# Mutating a nanobody against a VOC domain-containing protein

Target, a VOC domain-containing protein: MALDVAMITVDCTDPDMLADWWANAVGGDVNAVAPGEFVMVTRQGAPALGFQRVPDPTPGKNKVHLDLHTPDKEAEVARLVGLGARETGRHSFGPDFDWVVLADPEGNAFCVAGG

Starting nanobody, numbered sequentially along the chain: EVQLVESGGGLVQPGGSLRLSCAASGFTFKGFDLIHWVRRAPGKGEELVARIFLFNGFTYYADSVKGRFTISADISKNTAYLQMNSLRVEDTAVYYCAREDISSNKTSFNDDSIHWGQGTLVTVSS

Predicted complex (target, then binder):
Amino acid sequence: MALDVAMITVDCTDPDMLADWWANAVGGDVNAVAPGEFVMVTRQGAPALGFQRVPDPTPGKNKVHLDLHTPDKEAEVARLVGLGARETGRHSFGPDFDWVVLADPEGNAFCVAGG
Amino acid sequence: EVQLVESGGGLVQPGGSLRLSCAASGFTFKGFDLIHWVRRAPGKGEELVARIFLFNGFTYYADSVKGRFTISADISKNTAYLQMNSLRVEDTAVYYCAREDISSNKTSFNDDSIHWGQGTLVTVSS
């Protein structure tokens, strides 16, 4: 295997705010590499999340969609909504394959699934 | 055995230029390394001058040096650089480089996870 995913970078308007939000959401350390321009969130054993300020983030639904897993989906969804996420939908692909779609504070869609 | 060695300091006239080097030994610079240049002027505390994130090349500069100083790195030589142009008397200081690996969870930026060089003196004077 020649490639590993080292970091997933999200283009955004406010990298300081968005990085802090995601650090609270998934756990991690914030490093403001270039405050206001690029901030990184790191966790042991997972790809880093990067947040890069751009003048014109893509409008509408994000083209890359994070899928998160947790043992207790409903508890985590409630927690994330309390942090400022917005629940935007729920979907099912048969029994035991349910997920909740949320939006982060800049409107990026992501999913939480349980199991 | 992990060392950072700064070089390139010296005496220079106002308006002149110097290039500082920070050569690493005992380890190889990696993509998630954050390289800092920090200076300490006589009678002053430490000031962050510049830093570079080696993974994507993002940089930060103190307002006091913006437009005059440029940080860079050459991974093949395991060396970081600070190009200092349009030097002023107030740039007189000991310049230190530091390396911080931000690839894992850590304690704080002032923790032992940051390796420092011993410094190189820059004197700007006629």
């Amino acid at each position: 295997m020649a490639l590993d995913v080292a970091m997933i970078t999200v283009d955004c308007t406010d990298p300081d705010m968005l990085a802090d939000w995601w650090a609270n959401a998934v756990g991690g350390d914030v490093n403001a590499v270039a405050p206001g321009e690029f901030v990184m969130v790191t966790r042991q054993g997972a790809p880093a999340l990067g947040f890069q300020r751009v003048p014109d983030p893509t409008p509408g639904k994000n083209k890359v969609h994070l899928d998160l897993h947790t043992p207790d989906k409903e508890a985590e969804v409630a927690r994330l909504v309390g942090l400022g996420a917005r629940e935007t939908g729920r979907h099912s692909f048969g029994p035991d394959f349910d997920w909740v779609v949320l939006a982060d504070p800049e409107g990026n869609a992501f999913c939480v699934a349980g199991g | 055995e992990v060392q950072l060695v700064e070089s390139g300091g010296g005496l220079v006239q106002p308006g002149g230029s110097l290039r500082l080097s920070c050569a690493a030994s005992g380890f190889t610079f990696k993509g998630f390394d954050l390289i800092h240049w920090v200076r300490r002027a006589p009678g002053k505390g430490e000031e962050l001058v510049a830093r570079i994130f080696l993974f994507n090349g993002f940089t930060y500069y103190a307002d006091s040096v913006k437009g005059r100083f440029t940080i860079s790195a050459d991974i093949s030589k395991n060396t970081a650089y600070l190009q200092m142009n349009s030097l002023r008397v107030e740039d007189t200081a000991v310049y230190y480089c530091a390396r911080e690996d931000i690839s894992s969870n850590k304690t704080s930026f002032n923790d032992d996870s940051i390796h420092w060089g011993q410094g190189t003196l820059v004197t700007v004077s006629s």

All structures and binding outcomes here were computed predictions, with no affinity measurements behind them.

## 1. F53R+F58Y+S104G+F109M

This mutant was predicted to bind much more weakly than the starting nanobody, which remained the parent sequence. In the binder's CDR2 loop, F53 had rested against target V33, F38 and M40, and F58 against target E37, F38 and Q52. The mutant could not be placed reliably. A charged arginine probably suited that hydrophobic patch poorly, although the other mutations may have contributed.

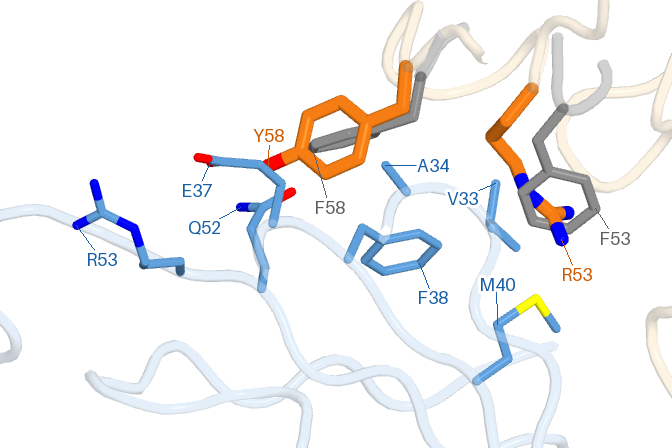
F53R+F58Y, with old side chains in gray, new ones in orange, and target V33, A34, E37, F38, M40, Q52 and R53 in blue. Each close-up shows one of several predicted models, with close polar atoms joined by dashes; the description keeps to bonds found in a majority of the models.

## 2. F53L+F58I

These mutations were expected to enhance affinity, and both entered the parent sequence. Binder L53 kept target V33 and M40 but lost F38, while binder I58 kept F38 and exchanged E37 and Q52 for V33. Binder Y60 also reached target A34, and the backbone of binder I102 hydrogen-bonded to target T42. Smaller aliphatic side chains may have let the nanobody settle closer to the target's strands.

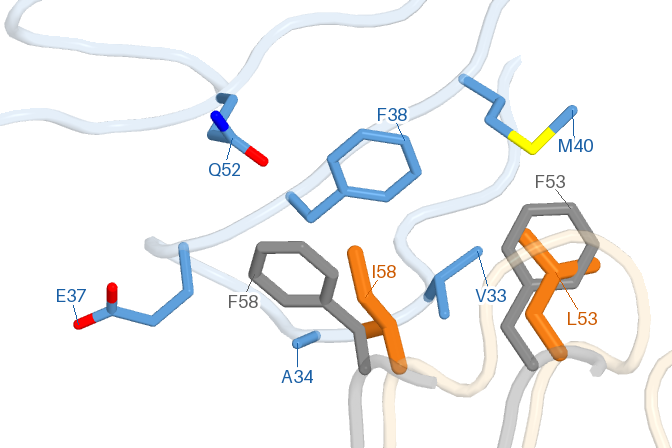
F53L+F58I beside target V33, A34, E37, F38, M40 and Q52.

## 3. F32L+S103T+S113R

The mutant was predicted to bind more weakly and was dropped. In CDR1, binder F32 had lain against target M40, T42 and A48, whereas leucine only grazed A6, M40 and A48. Binder I58 also lost target V33. Binder position 103 stayed marginal and 113 made no lasting contact, making the missing ring the likeliest cause.

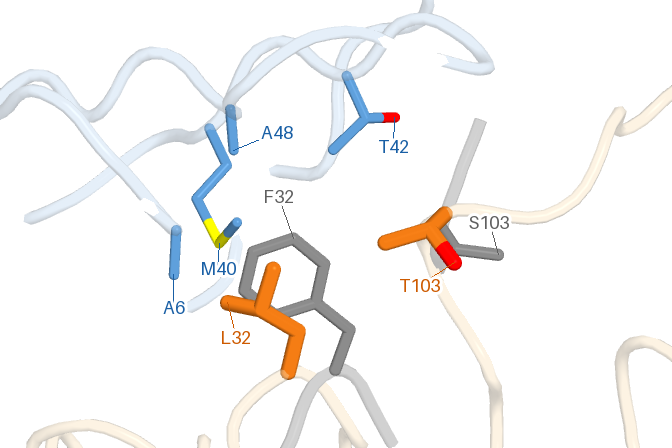
F32L+S103T near target A6, M40, T42 and A48.

## 4. F32L+I102L

This pair was expected to reduce affinity, so the parent sequence stood. Binder L32 merely brushed target A6 and M40. In CDR3, L102 retained target N31 and M40 but lost the backbone hydrogen bond to T42. Binder F55 lost target A6, and new contacts from binder L53 to target F38 and binder N105 to target Q44 apparently did not compensate.

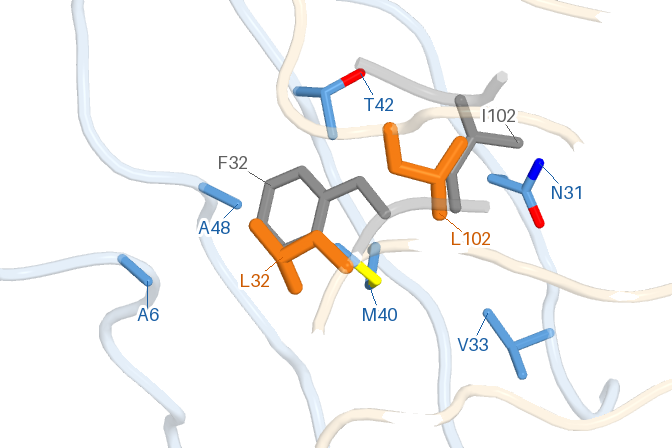
F32L+I102L among target A6, N31, V33, M40, T42 and A48.

## 5. I102L+T107S

Predicted affinity was essentially unchanged, and neither mutation was kept. Binder L102 preserved isoleucine's contacts, including the hydrogen bond to target T42, while S107 lost a faint contact with target D29. Binder N105 gained target Q44 as binder I58 lost target V33. Leucine thus seemed tolerable at 102, pointing to F32L as the previous mutant's main liability.

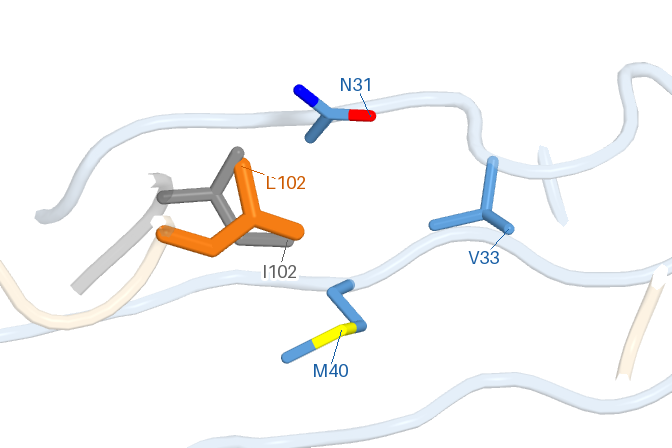
I102L beside target N31, V33 and M40.

## 6. R51S+F55Y+I58L+T107V

These mutations were expected to reduce affinity sharply and were discarded. Binder R51 had hydrogen-bonded to the backbone of target A32 and V33, F55 had met target A6 and M7, and I58 had met target V33 and F38. No dependable complex emerged. Serine was probably too short to replace arginine's bonds, though its effect was not isolated.

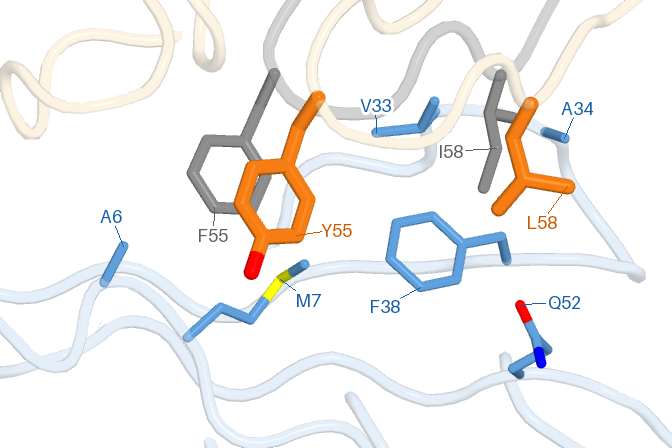
F55Y+I58L near target A6, M7, V33, A34, F38 and Q52.

## 7. F32W+T59F+S103N

Much weaker binding was predicted, and the parent sequence was retained. Binder T59 and S103 had only skimmed target A34 and T42, respectively, while F32 had sat against target M40, T42 and A48. Tryptophan or the new phenylalanine may have been too bulky, but the mutant's placement was too uncertain to tell.

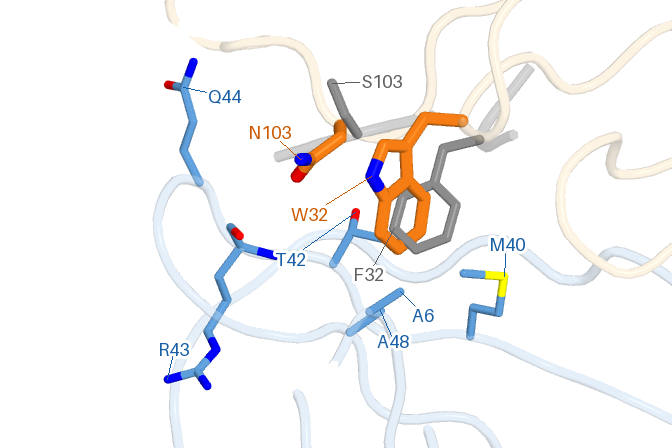
F32W+S103N with target A6, M40, T42, R43, Q44 and A48.

## 8. R51M+S104A

This mutant was predicted to bind far more weakly and was set aside, with no convincing binding arrangement. Methionine could not donate binder R51's hydrogen bonds to the target backbone. Alanine lacked the hydroxyl of binder S104, a residue that had contacted target R43 and Q44 and hydrogen-bonded to the R43 backbone. Either loss could have mattered.

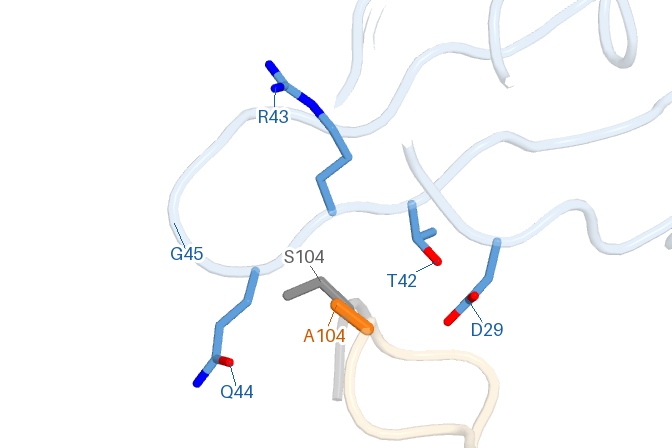
S104A near target D29, T42, R43, Q44 and G45.

## 9. L53W+S103F

The pair was expected to reduce affinity greatly and was not adopted. Binder L53 had nestled against target V33 and M40, with binder S103 just reaching target T42. The mutant had no trustworthy placement. Large rings may have crowded the interface, consistent with the predicted gain when binder positions 53 and 58 shrank together.

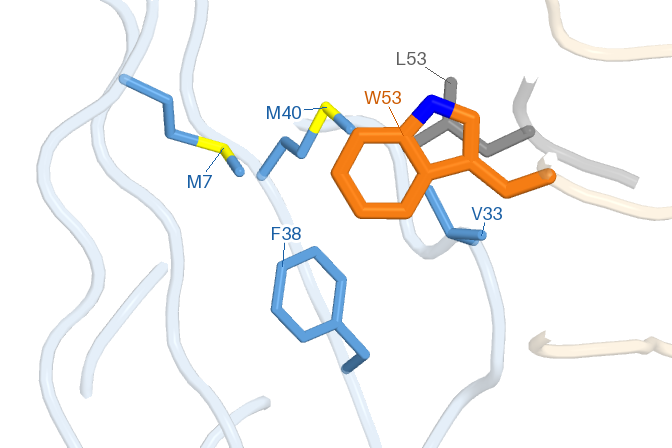
L53W beside target M7, V33, F38 and M40.

## 10. K30E+N105P+S113R

This mutant was predicted to bind more tightly and became the parent sequence. Binder P105 leaned on target Q44, which asparagine had only grazed, and binder R113 hydrogen-bonded to target N31. Binder I102 added packing against target T42, and binder K106 bonded to the backbone of target V30. Binder position 30 made no stable contact before or after.

Proline may have steadied CDR3 by restricting its backbone. S113R had made no lasting contact in mutant 3, so its hydrogen bond seemed to depend on context.

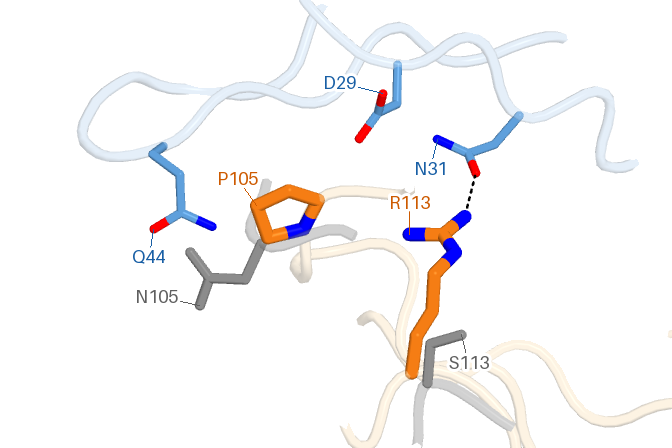
N105P+S113R with target D29, N31 and Q44.

## 11. F32L+I102L+P105F

A large drop in affinity was expected, leaving the parent sequence unchanged. Binder F105 reached target D29, R43 and Q44, but L32 scarcely met the target and L102 lost target T42. Binder K106 and R113 also lost their hydrogen bonds to target V30 and N31. Replacing proline may have rearranged CDR3, compounding the loss of the F32 ring despite the new contacts.

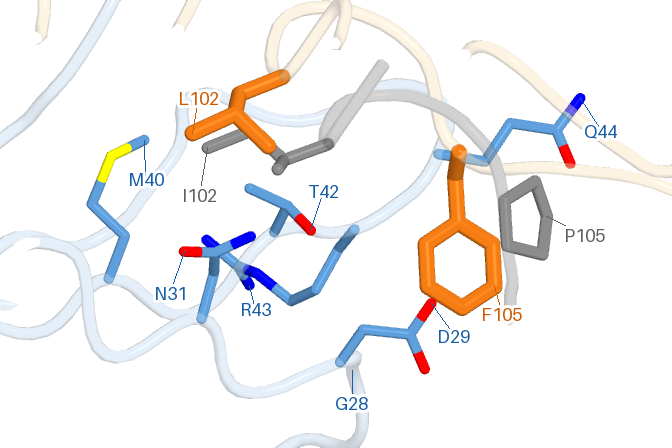
I102L+P105F among target G28, D29, N31, M40, T42, R43 and Q44.

## 12. F32V+I102Y+S104Y

The mutant was predicted to bind much more weakly and was not kept. Binder F32 and I102 had both contacted target M40 and T42, while S104 lay at the fringe. Valine may have left a gap and the tyrosines may have lacked room, but no reliable complex was available to confirm either idea.

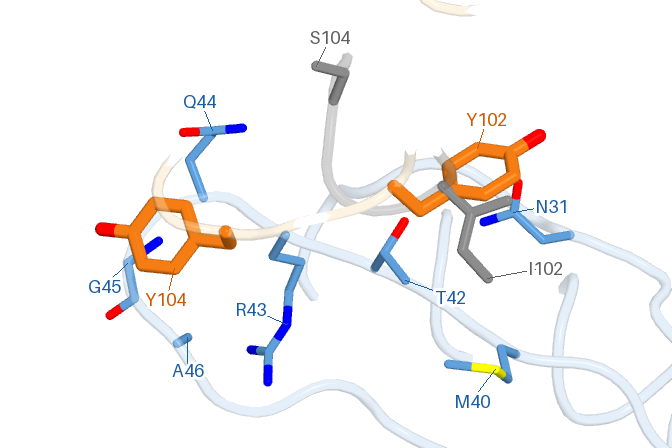
I102Y+S104Y, overlaid on the parent sequence's pose, with target N31, M40, T42, R43, Q44, G45 and A46.

## 13. F55I+I102L+S104V+T107S

Together these mutations were expected to enhance affinity, and all were carried forward. Binder I55 only brushed target A6 and M7, where phenylalanine had packed. Binder L102 kept target N31, M40 and the T42 hydrogen bond but lost the packing against T42. Binder V104 stayed marginal, and S107 made no lasting contact.

These local changes did not explain the gain. Elsewhere, binder F32 gained target A6 and binder L53 gained target F38, so neighbouring residues may have seated better.

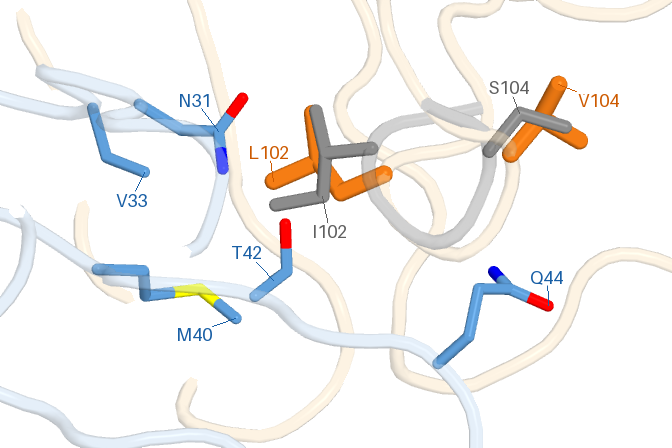
I102L+S104V beside target N31, V33, M40, T42 and Q44.

## 14. F32L+I55F

Weaker binding was predicted for this mutant, and the parent sequence stood. Binder F55 recovered its packing against target A6 and M7. However, binder F32 had spanned target A6, M40, T42 and A48, and leucine kept only a glancing contact with M40. The backbone of binder S103 also lost its hydrogen bond to target Q44. A ring at 55 apparently could not replace one at 32.

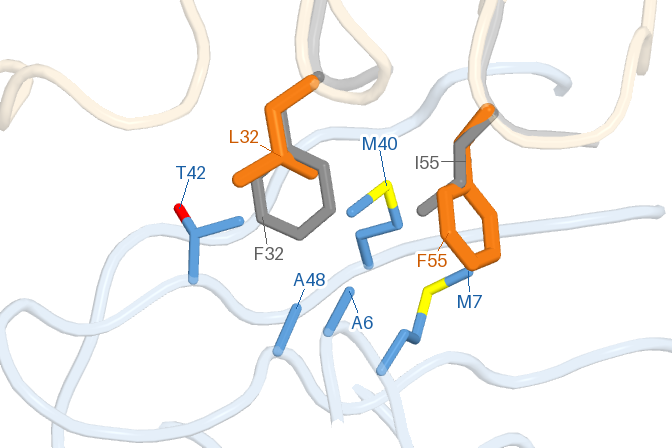
F32L+I55F near target A6, M7, M40, T42 and A48.

## 15. L34W+R51F+L102Q+R113K

This combination was expected to reduce affinity severely and was discarded. Binder L34 had contacted target V33, L102 had covered target N31 and M40, and both arginines had supplied hydrogen bonds. The mutant could not be positioned with confidence. Bulk at 34, polarity at 102 and lost hydrogen bonds were all plausible causes.

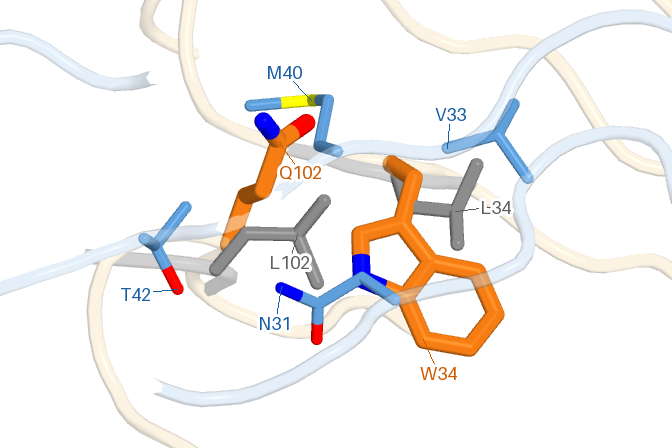
L34W+L102Q, overlaid on the parent sequence's pose, with target N31, V33, M40 and T42.

## The final design and what the predictions favored

Mutant 13 was the best overall, carrying K30E+F53L+F55I+F58I+I102L+S104V+N105P+T107S+S113R. It was predicted to bind far more tightly than the starting nanobody, through a confidently modelled interface.

Final sequence: EVQLVESGGGLVQPGGSLRLSCAASGFTFEGFDLIHWVRRAPGKGEELVARILLINGITYYADSVKGRFTISADISKNTAYLQMNSLRVEDTAVYYCAREDLSVPKSSFNDDRIHWGQGTLVTVSS

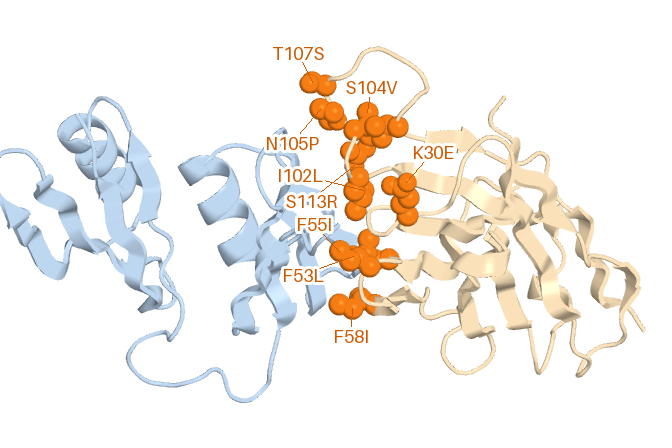
The final complex, with the target in pale blue, the binder in pale orange and side chains that differ from the start as orange spheres.

The predictions favored a close hydrophobic fit over the target strands bearing V33, F38 and M40. On the binder, that meant phenylalanine at 32, leucine at 34 and 53, isoleucine at 58, and leucine or isoleucine at 102, with Y60 against target A34 and P35. Binder position 55 did not need a ring.

Around this core, they favored binder R51 bonding to the backbone of target A32 and V33, binder K106 engaging target D29 and V30, and binder R113 bonding to target N31. Binder P105 and the S103 backbone met the target loop at Q44.

Although mutations were never tested singly, every mutant that replaced binder F32 or R51 was predicted to bind more weakly. The predictions also argued against combinations with arginine or tryptophan at binder position 53, tyrosine or glutamine at 102, or phenylalanine at 105.